Q: The site on the protein translation factor SUI1 homolog from the TACK group is a largely helical surface where leucines, an isoleucine and a tyrosine lie among serines and charged side chains. How does a binder cover the greasy parts while accommodating their polar neighbours?

The target sequence is: MSDILEDLLKGIYKESSLIKIRLEKRRGGTRYVTVIEGIDDKLFNHKELVSKLKTRLACGGTAKDGRLELQGDHRHKVREILIEMGFPPSNIIVEEG

The starting minibinder, 84 residues long, is: DIPLNKKEERFLRKLLRLIEATLKILQFLDDQAGGKNPALKRIKKKLKRKGRKAKKHPVKSTLIKAQAALHEAIRVAMAVVRAQ

Here is the predicted structure of the unmutated complex.
């Protein structure tokens, strides 16, 4: 019962959420970080999610302050992975940068 | 009051359906608690109110407030589910 309700609530969240994927320049100006915002850290395990992304993209990354950060420009691949996870494509905003 | 474009109107219609689904979950959880969980009663009332306002007056501000109320309701419901 609780597994079913938890999955249902997560699904409702995914359908009603807006996710932003953007680039951020780090100090020094020669490195980019892909920043993912809008995934609730109380409903989703951010450490588990960032670990999955790091493995899929063969990059470094971290989860902090309600955001996921990945070294390099992975904006479009992150969008595809989030779609595979059930986030609607229309709810994902990729900022071009 | 900023009016909604076609994409936002479609999103609001989906949001209202998701609000109704969430209200059913909240009712189920409240019934399981014997009607004695004030957080469930409070959030159920708030979500109903924000949903009705967005349905009656569909503009950007009411859409944003209904979305925020839905997300708060999901977090409250999830906390209750995880505590059981």
């Amino acid at each position: 019962m609780s597994d079913i309700l938890e999955d249902l609530l997560k699904g409702i969240y995914k359908e009603s959420s807006l996710i932003k994927i953007r680039l951020e320049k780090r100090r020094g100006g020669t490195r980019y970080v892909t920043v993912i915002e809008g995934i609730d850290d109380k409903l989703f395990n951010h450490k588990e999610l960032v670990s999955k992304l790091k493995t899929r993209l063969a990059c470094g990354g971290t989860a902090k302050d309600g955001r996921l950060e990945l070294q390099g420009d992975h904006r479009h691949k992150v969008r595809e992975i989030l779609i595979e996870m059930g986030f609607p494509p229309s709810n994902i905003i990729v900022e071009e940068g | 009051d900023i009016p909604l474009n076609k994409k936002e109107e479609r999103f609001l219609r989906k949001l209202l359906r998701l609000i109704e689904a969430t209200l059913k979950i909240l009712q189920f959880l409240d019934d399981q608690a014997g009607g004695k969980n004030p957080a469930l009663k409070r959030i159920k009332k708030k979500l109903k109110r924000k949903g009705r306002k967005a349905k009656k007056h569909p503009v950007k501000s009411t859409l944003i407030k209904a979305q925020a109320a839905l997300h708060e309701a999901i977090r409250v419901a999830m906390a209750v589910v995880r505590a059981q």

A: It approaches the site with its first and third helices. Each step makes one mutation in the template, meaning the best design so far, and is compared with it. All structures and binding outcomes here are computed predictions, not measurements.

Q: Binder Leu18, in helix 1, rests against target Ile12, Glu15 and Ser16. Is Leu18Arg predicted to outperform the starting design?

A: Yes, it is predicted to bind better, and Arg18 enters the template. It keeps Ile12 and Glu15 and lets go of Ser16, while binder Arg82 gains packing against target Glu6. A positive charge near Glu15 may help, but Arg18 forms no salt bridge, so the cause is uncertain.

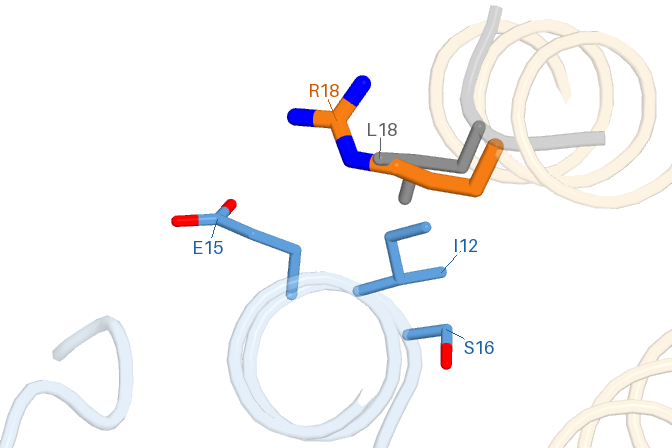
Leu18Arg, with the old side chain in gray, the new one in orange, and target Ile12, Glu15 and Ser16 in blue. Each close-up shows one of several predicted models, with close polar atoms joined by dashes; the description keeps to bonds found in a majority of the models.

Q: In helix 3, binder Leu70 touches target Ile12. Is the predicted effect of Leu70Asn on affinity enhancing, neutral or detrimental?

A: Detrimental in the model, so Leu70 stays. Asn70 trades Ile12 for a hydrogen bond to target Ser16, and binder His71 loses its own hydrogen bonds to that serine. The amide may be competing with its neighbour, at a cost that new contacts from binder Phe11 and Lys14 do not repay.

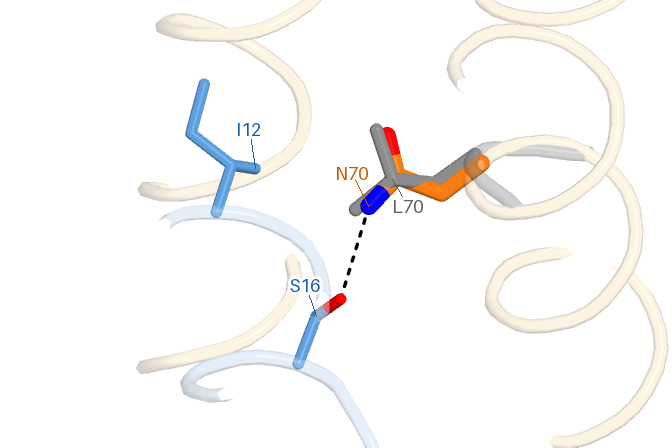
Leu70Asn beside target Ile12 and Ser16.

Q: Binder Ile25, in helix 1, lies against target Leu8 and Leu9. Would Ile25Phe bind more weakly than the template, or more strongly?

A: Probably neither; the predictions are roughly equal, and Ile25 remains. The ring reaches target Leu5 as well, but binder Phe28 loses Leu5, among other shifts. The extra bulk seems to redistribute packing without improving it.

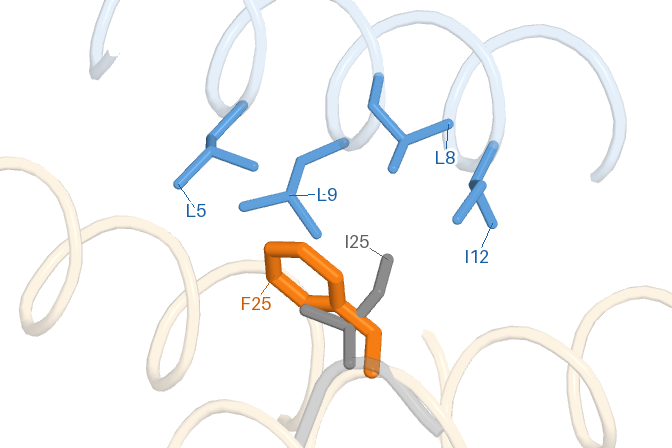
Ile25Phe among target Leu5, Leu8, Leu9 and Ile12.

Q: Binder Gln67, in helix 3, hydrogen-bonds to the backbone of target Ser16. Would you categorise Gln67His as affinity-enhancing, affinity-reducing or affinity-neutral?

A: Affinity-neutral as computed, and it is not carried forward. Histidine makes the same backbone bond, which may explain the tie, although binder Leu70 and His71 shed some contacts.

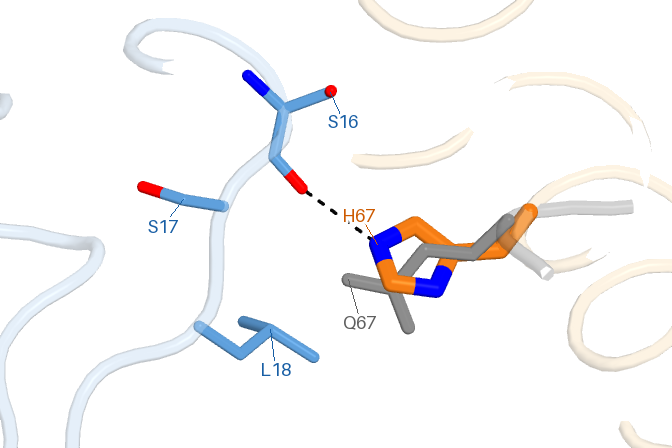
Gln67His near target Ser16, Ser17 and Leu18.

Q: Gln67Lys replaces that same hydrogen-bonding glutamine with a long, positive side chain. Does binding get worse or better?

A: Most likely neither, according to the prediction, so Gln67 stays. Lysine only grazes target Ser16, and the backbone bond disappears. This suggests that the bond contributes little, perhaps because water serves as well there.

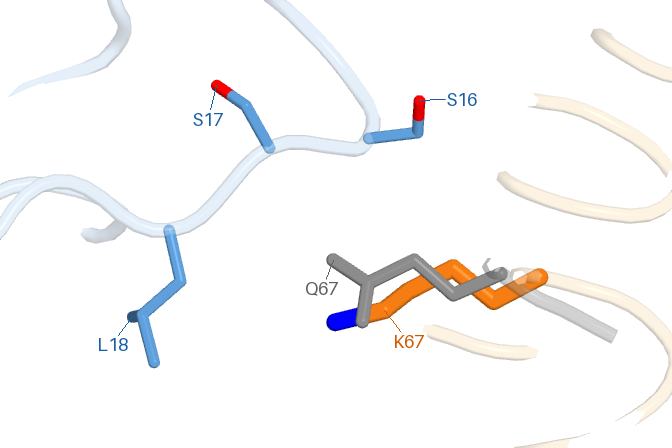
Gln67Lys near target Ser16, Ser17 and Leu18.

Q: Binder Ile74, in helix 3, nestles among target Leu9, Ile12, Tyr13 and Leu43. Is it fair to say that Ile74Arg outperforms the template?

A: No, it is predicted to bind far worse and is discarded. The model finds no reliable placement for the binder, so there are no new contacts to describe. A charged group would probably have to give up its water in this hydrophobic pocket with little in return.

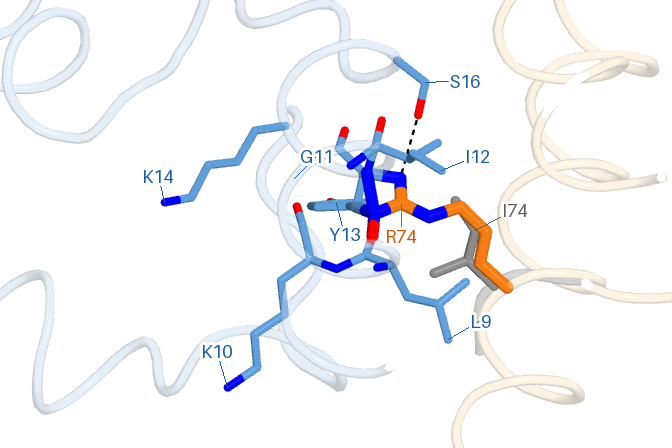
Ile74Arg with target residues including Leu9, Ile12, Tyr13 and Ser16.

Q: Binder Leu15, in helix 1, only brushes target Ser16. How would you classify the effect of Leu15Ile on affinity?

A: Enhancing, by prediction, and Ile15 joins Arg18 in the template. It now sits against Ser16, and binder Lys14 gains a hydrogen bond to target Asn91, though binder Leu70 slips off target Ile12. Isoleucine branches closer to the backbone than leucine, which may put its bulk where the serine can meet it.

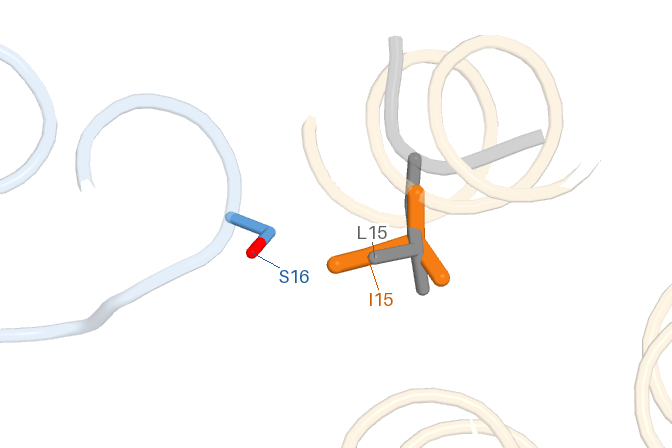
Leu15Ile next to target Ser16.

Q: Binder Phe11, in helix 1, covers target Ser16, Ser17 and Leu18 in this template. Would Phe11Gln bind more weakly or more strongly?

A: More weakly, the model suggests, so Phe11 is retained. Glutamine makes no lasting contact with the target, and binder Lys14, Ile15 and His71 lose contacts too. The flat ring probably supplies a packing surface that a flexible amide cannot.

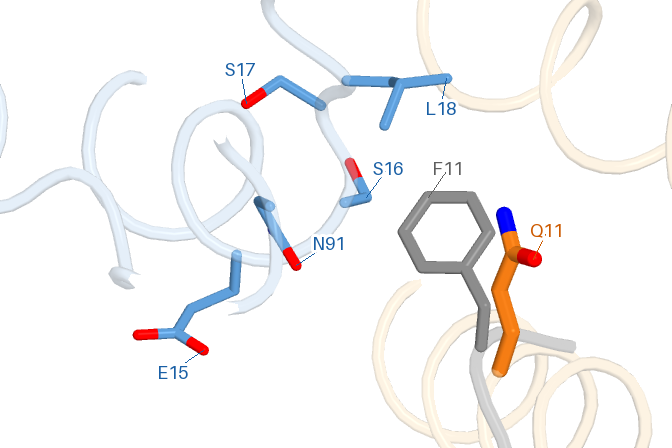
Phe11Gln with target Glu15, Ser16, Ser17, Leu18 and Asn91.

Q: Binder Ala77, in helix 3, meets target Leu9. Which category does Ala77Phe fall into: affinity-enhancing, reducing or neutral?

A: It is predicted to reduce affinity, and Ala77 stays. The ring still touches Leu9, but binder Ile25 loses that leucine and binder Phe28 loses target Leu5. A large side chain here seems to crowd helix 1 away from its partners.

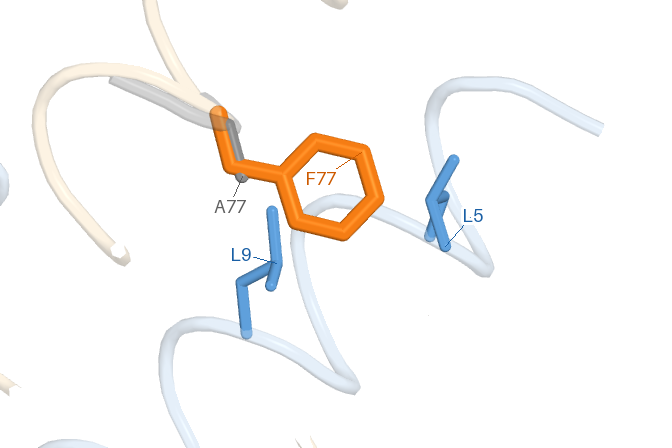
Ala77Phe beside target Leu5 and Leu9.

Q: Ile74Trp puts a large aromatic group where the binder's isoleucine contacts target Leu9, Ile12, Tyr13 and Leu43. Does binding get worse or better?

A: Far worse in the prediction, and the template is unchanged. No trustworthy bound arrangement emerges. Tryptophan is probably too large for the pocket, which would mean that hydrophobicity alone is not enough.

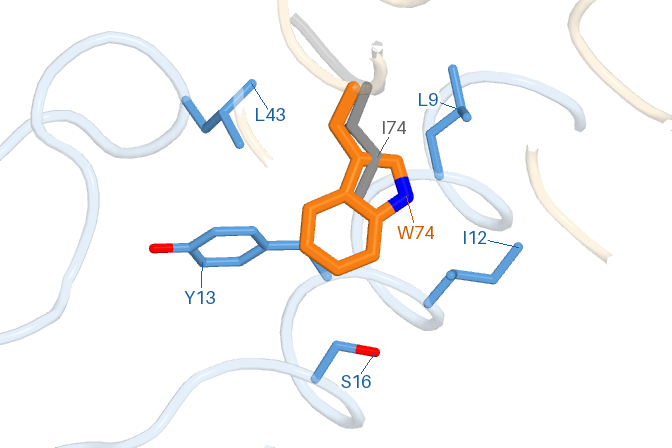
Ile74Trp with target Leu9, Ile12, Tyr13, Ser16 and Leu43.

Q: Binder Arg82, near the end of helix 3, forms a salt bridge with target Glu6 but lies close to the positive target Lys10. Does Arg82Val outperform the template?

A: No, predicted binding is on par, and Arg82 remains. Valine simply leans on Glu6. It removes an attraction and a repulsion together, and the two may roughly cancel.

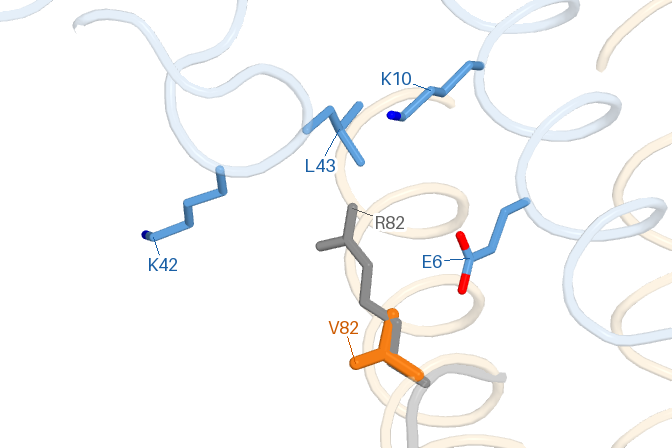
Arg82Val near target Glu6, Lys10, Lys42 and Leu43.

Q: Ile74Leu swaps in an isomer where the binder meets target Leu9, Ile12, Tyr13 and Leu43. Is that enhancing, neutral or detrimental?

A: Enhancing, as modelled, so the template now carries Ile15, Arg18 and Leu74. Leucine touches the same target residues, while binder Leu70 regains target Ile12 and binder Arg75 shifts its packing from target Leu43 to Asp40. Binder Lys14 loses its bond to target Asn91. Leucine's shape may fit the pocket better, and it is generally more comfortable in a helix than isoleucine.

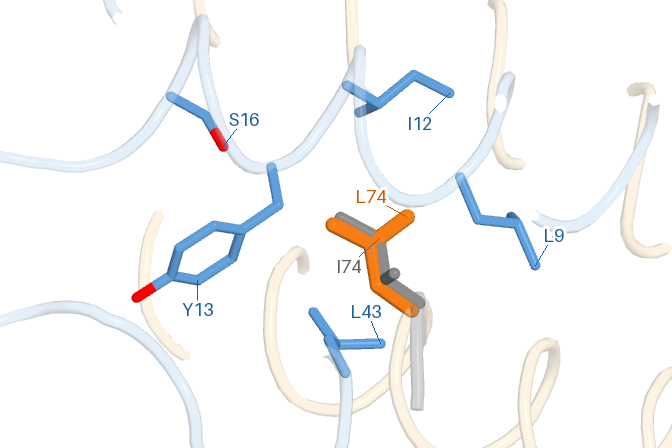
Ile74Leu among target Leu9, Ile12, Tyr13, Ser16 and Leu43.

Q: Binder Phe11 now rests on target Ser16 and Leu18. Would Phe11Asn be a weaker binder or a stronger one?

A: It is expected to be weaker and is set aside. Asparagine finds no steady partner, the salt bridge from binder Lys14 to target Glu15 breaks, and binder Leu70 leaves target Ile12. As with glutamine, lost ring packing is the likely cause.

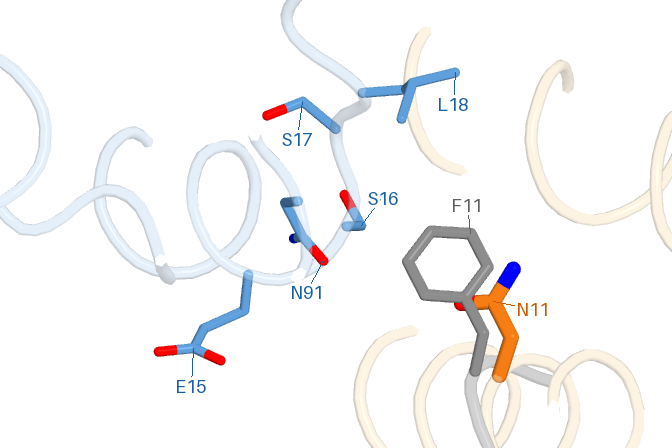
Phe11Asn with target Glu15, Ser16, Ser17, Leu18 and Asn91.

Q: Binder Arg18 lies along target Ile12 and Glu15. How would you categorise Arg18Leu, which restores the starting residue?

A: Affinity-neutral in the model, so Arg18 is kept. Leucine holds both contacts and recovers target Ser16, and binder Arg75 picks up target Leu43. Arginine's earlier advantage does not appear alongside Ile15 and Leu74. It may depend on the surrounding sequence, though the contacts do not show why.

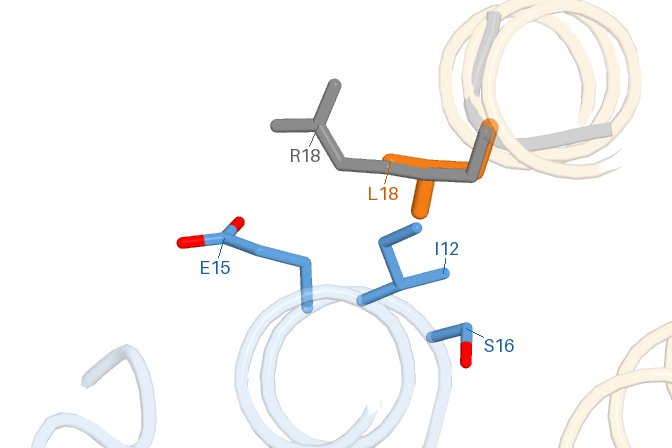
Arg18Leu beside target Ile12, Glu15 and Ser16.

Q: Phe11Tyr adds a hydroxyl to the binder ring that covers target Ser16 and Leu18. Does binding get worse or better?

A: Worse, by prediction, and Phe11 stays. Tyrosine keeps both contacts and adds a hydrogen bond to the Ser16 backbone, but binder Leu70 loses target Ile12 and binder His71 loses target Ser17. Accommodating the hydroxyl may cost more than its bond returns.

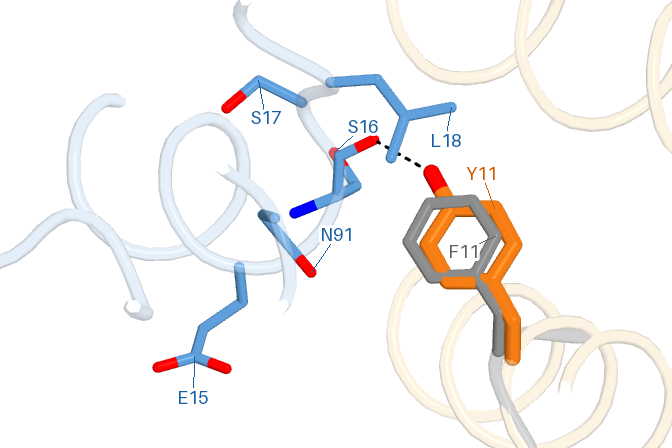
Phe11Tyr with target Glu15, Ser16, Ser17, Leu18 and Asn91.

Q: Binder His71, in helix 3, touches target Tyr13, Ser16 and Ser17, and hydrogen-bonds to both the backbone and side chain of Ser16. Does His71Glu outperform the template?

A: No, its predicted binding falls far short, so His71 remains. Glutamate keeps only Tyr13, and binder Phe11, Lys14 and Leu70 also lose contacts. A carboxylate cannot donate hydrogen bonds as histidine can, and it replaces a ring with a charge that is costly to bury. Both differences probably matter.

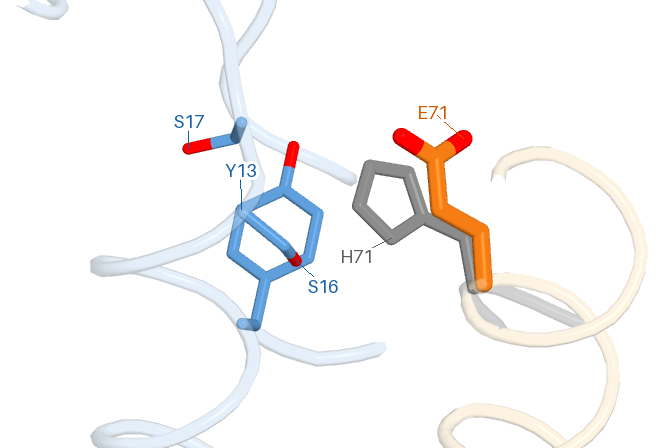
His71Glu beside target Tyr13, Ser16 and Ser17.

Q: Binder Leu29, in helix 1, makes only glancing contact with target Leu5. How would you classify Leu29Val?

A: Neutral for computed affinity, and it is not adopted. Valine also just skims Leu5, so there is probably little packing to lose by shortening the side chain.

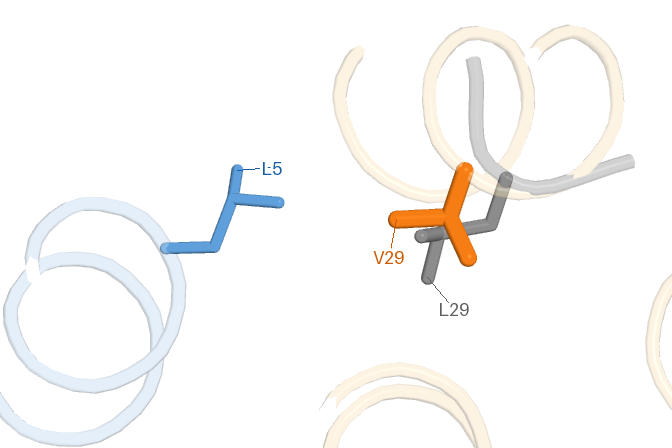
Leu29Val near target Leu5.

Q: Binder Leu74 sits among target Leu9, Ile12, Tyr13 and Leu43. Would Leu74Gln bind more weakly or more strongly?

A: Far more weakly, the model indicates, and Leu74 stays. Glutamine retains only Tyr13, and binder Leu70 comes off target Ile12. Since glutamine is close to leucine in size, polarity is the likely problem.

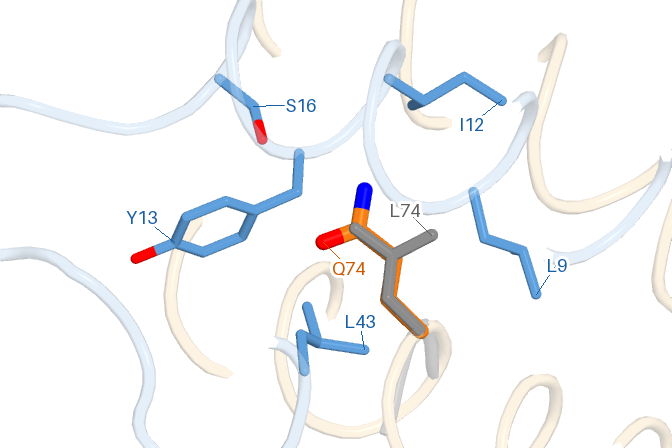
Leu74Gln with target Leu9, Ile12, Tyr13, Ser16 and Leu43.

Q: Leu29Ile changes the branching of the binder leucine that grazes target Leu5. Is it affinity-enhancing, reducing or neutral?

A: Neutral, as predicted, so Leu29 is retained. Isoleucine makes no persistent target contact, which fits a position at the margin of the interface.

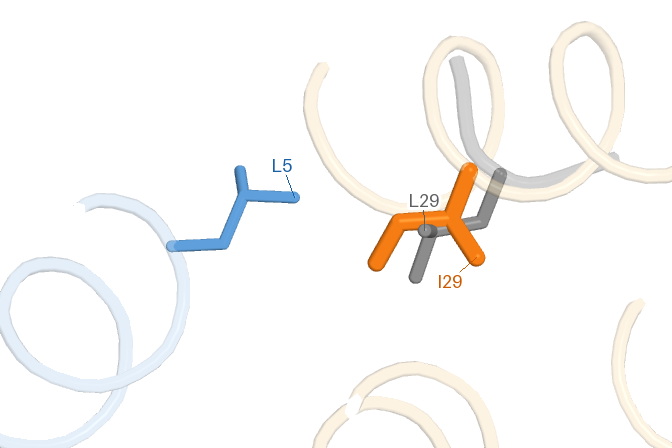
Leu29Ile near target Leu5.

Q: Which design comes out best overall?

A: The one carrying Leu15Ile, Leu18Arg and Ile74Leu. It is predicted to bind far better than the start, and its interface is modelled with confidence.

Its sequence is: DIPLNKKEERFLRKILRRIEATLKILQFLDDQAGGKNPALKRIKKKLKRKGRKAKKHPVKSTLIKAQAALHEALRVAMAVVRAQ

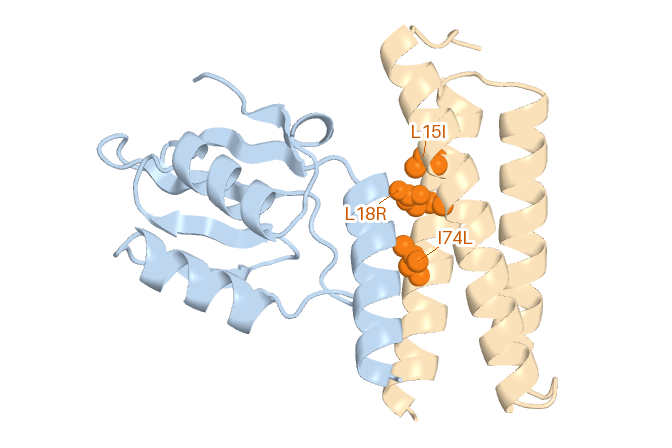
The whole final complex, with the target in pale blue, the binder in pale orange, and the side chains that differ from the start as orange spheres.

Q: What does this target want from a binder?

A: The predictions favor a medium-sized aliphatic side chain at binder position 74, facing target Leu9, Ile12, Tyr13 and Leu43. Leucine does best, while arginine, glutamine and tryptophan do far worse. Beside it, they favor binder His71 for its ring and its hydrogen bonds to target Ser16, nonpolar Leu70 over asparagine, and small Ala77 over phenylalanine.

On binder helix 1, they favor Phe11 against target Ser16 and Leu18, where neither an amide nor tyrosine matches it, and isoleucine over leucine at position 15. Binder Arg18 helps in the starting sequence but ties with leucine later. Binder positions 25, 29, 67 and 82 tolerate the substitutions tried, without predicted gain.

The things to avoid are charge, polarity or excess bulk in the hydrophobic pocket, an acid at position 71, and new hydrogen bonds to target Ser16 that come at the expense of neighbouring contacts.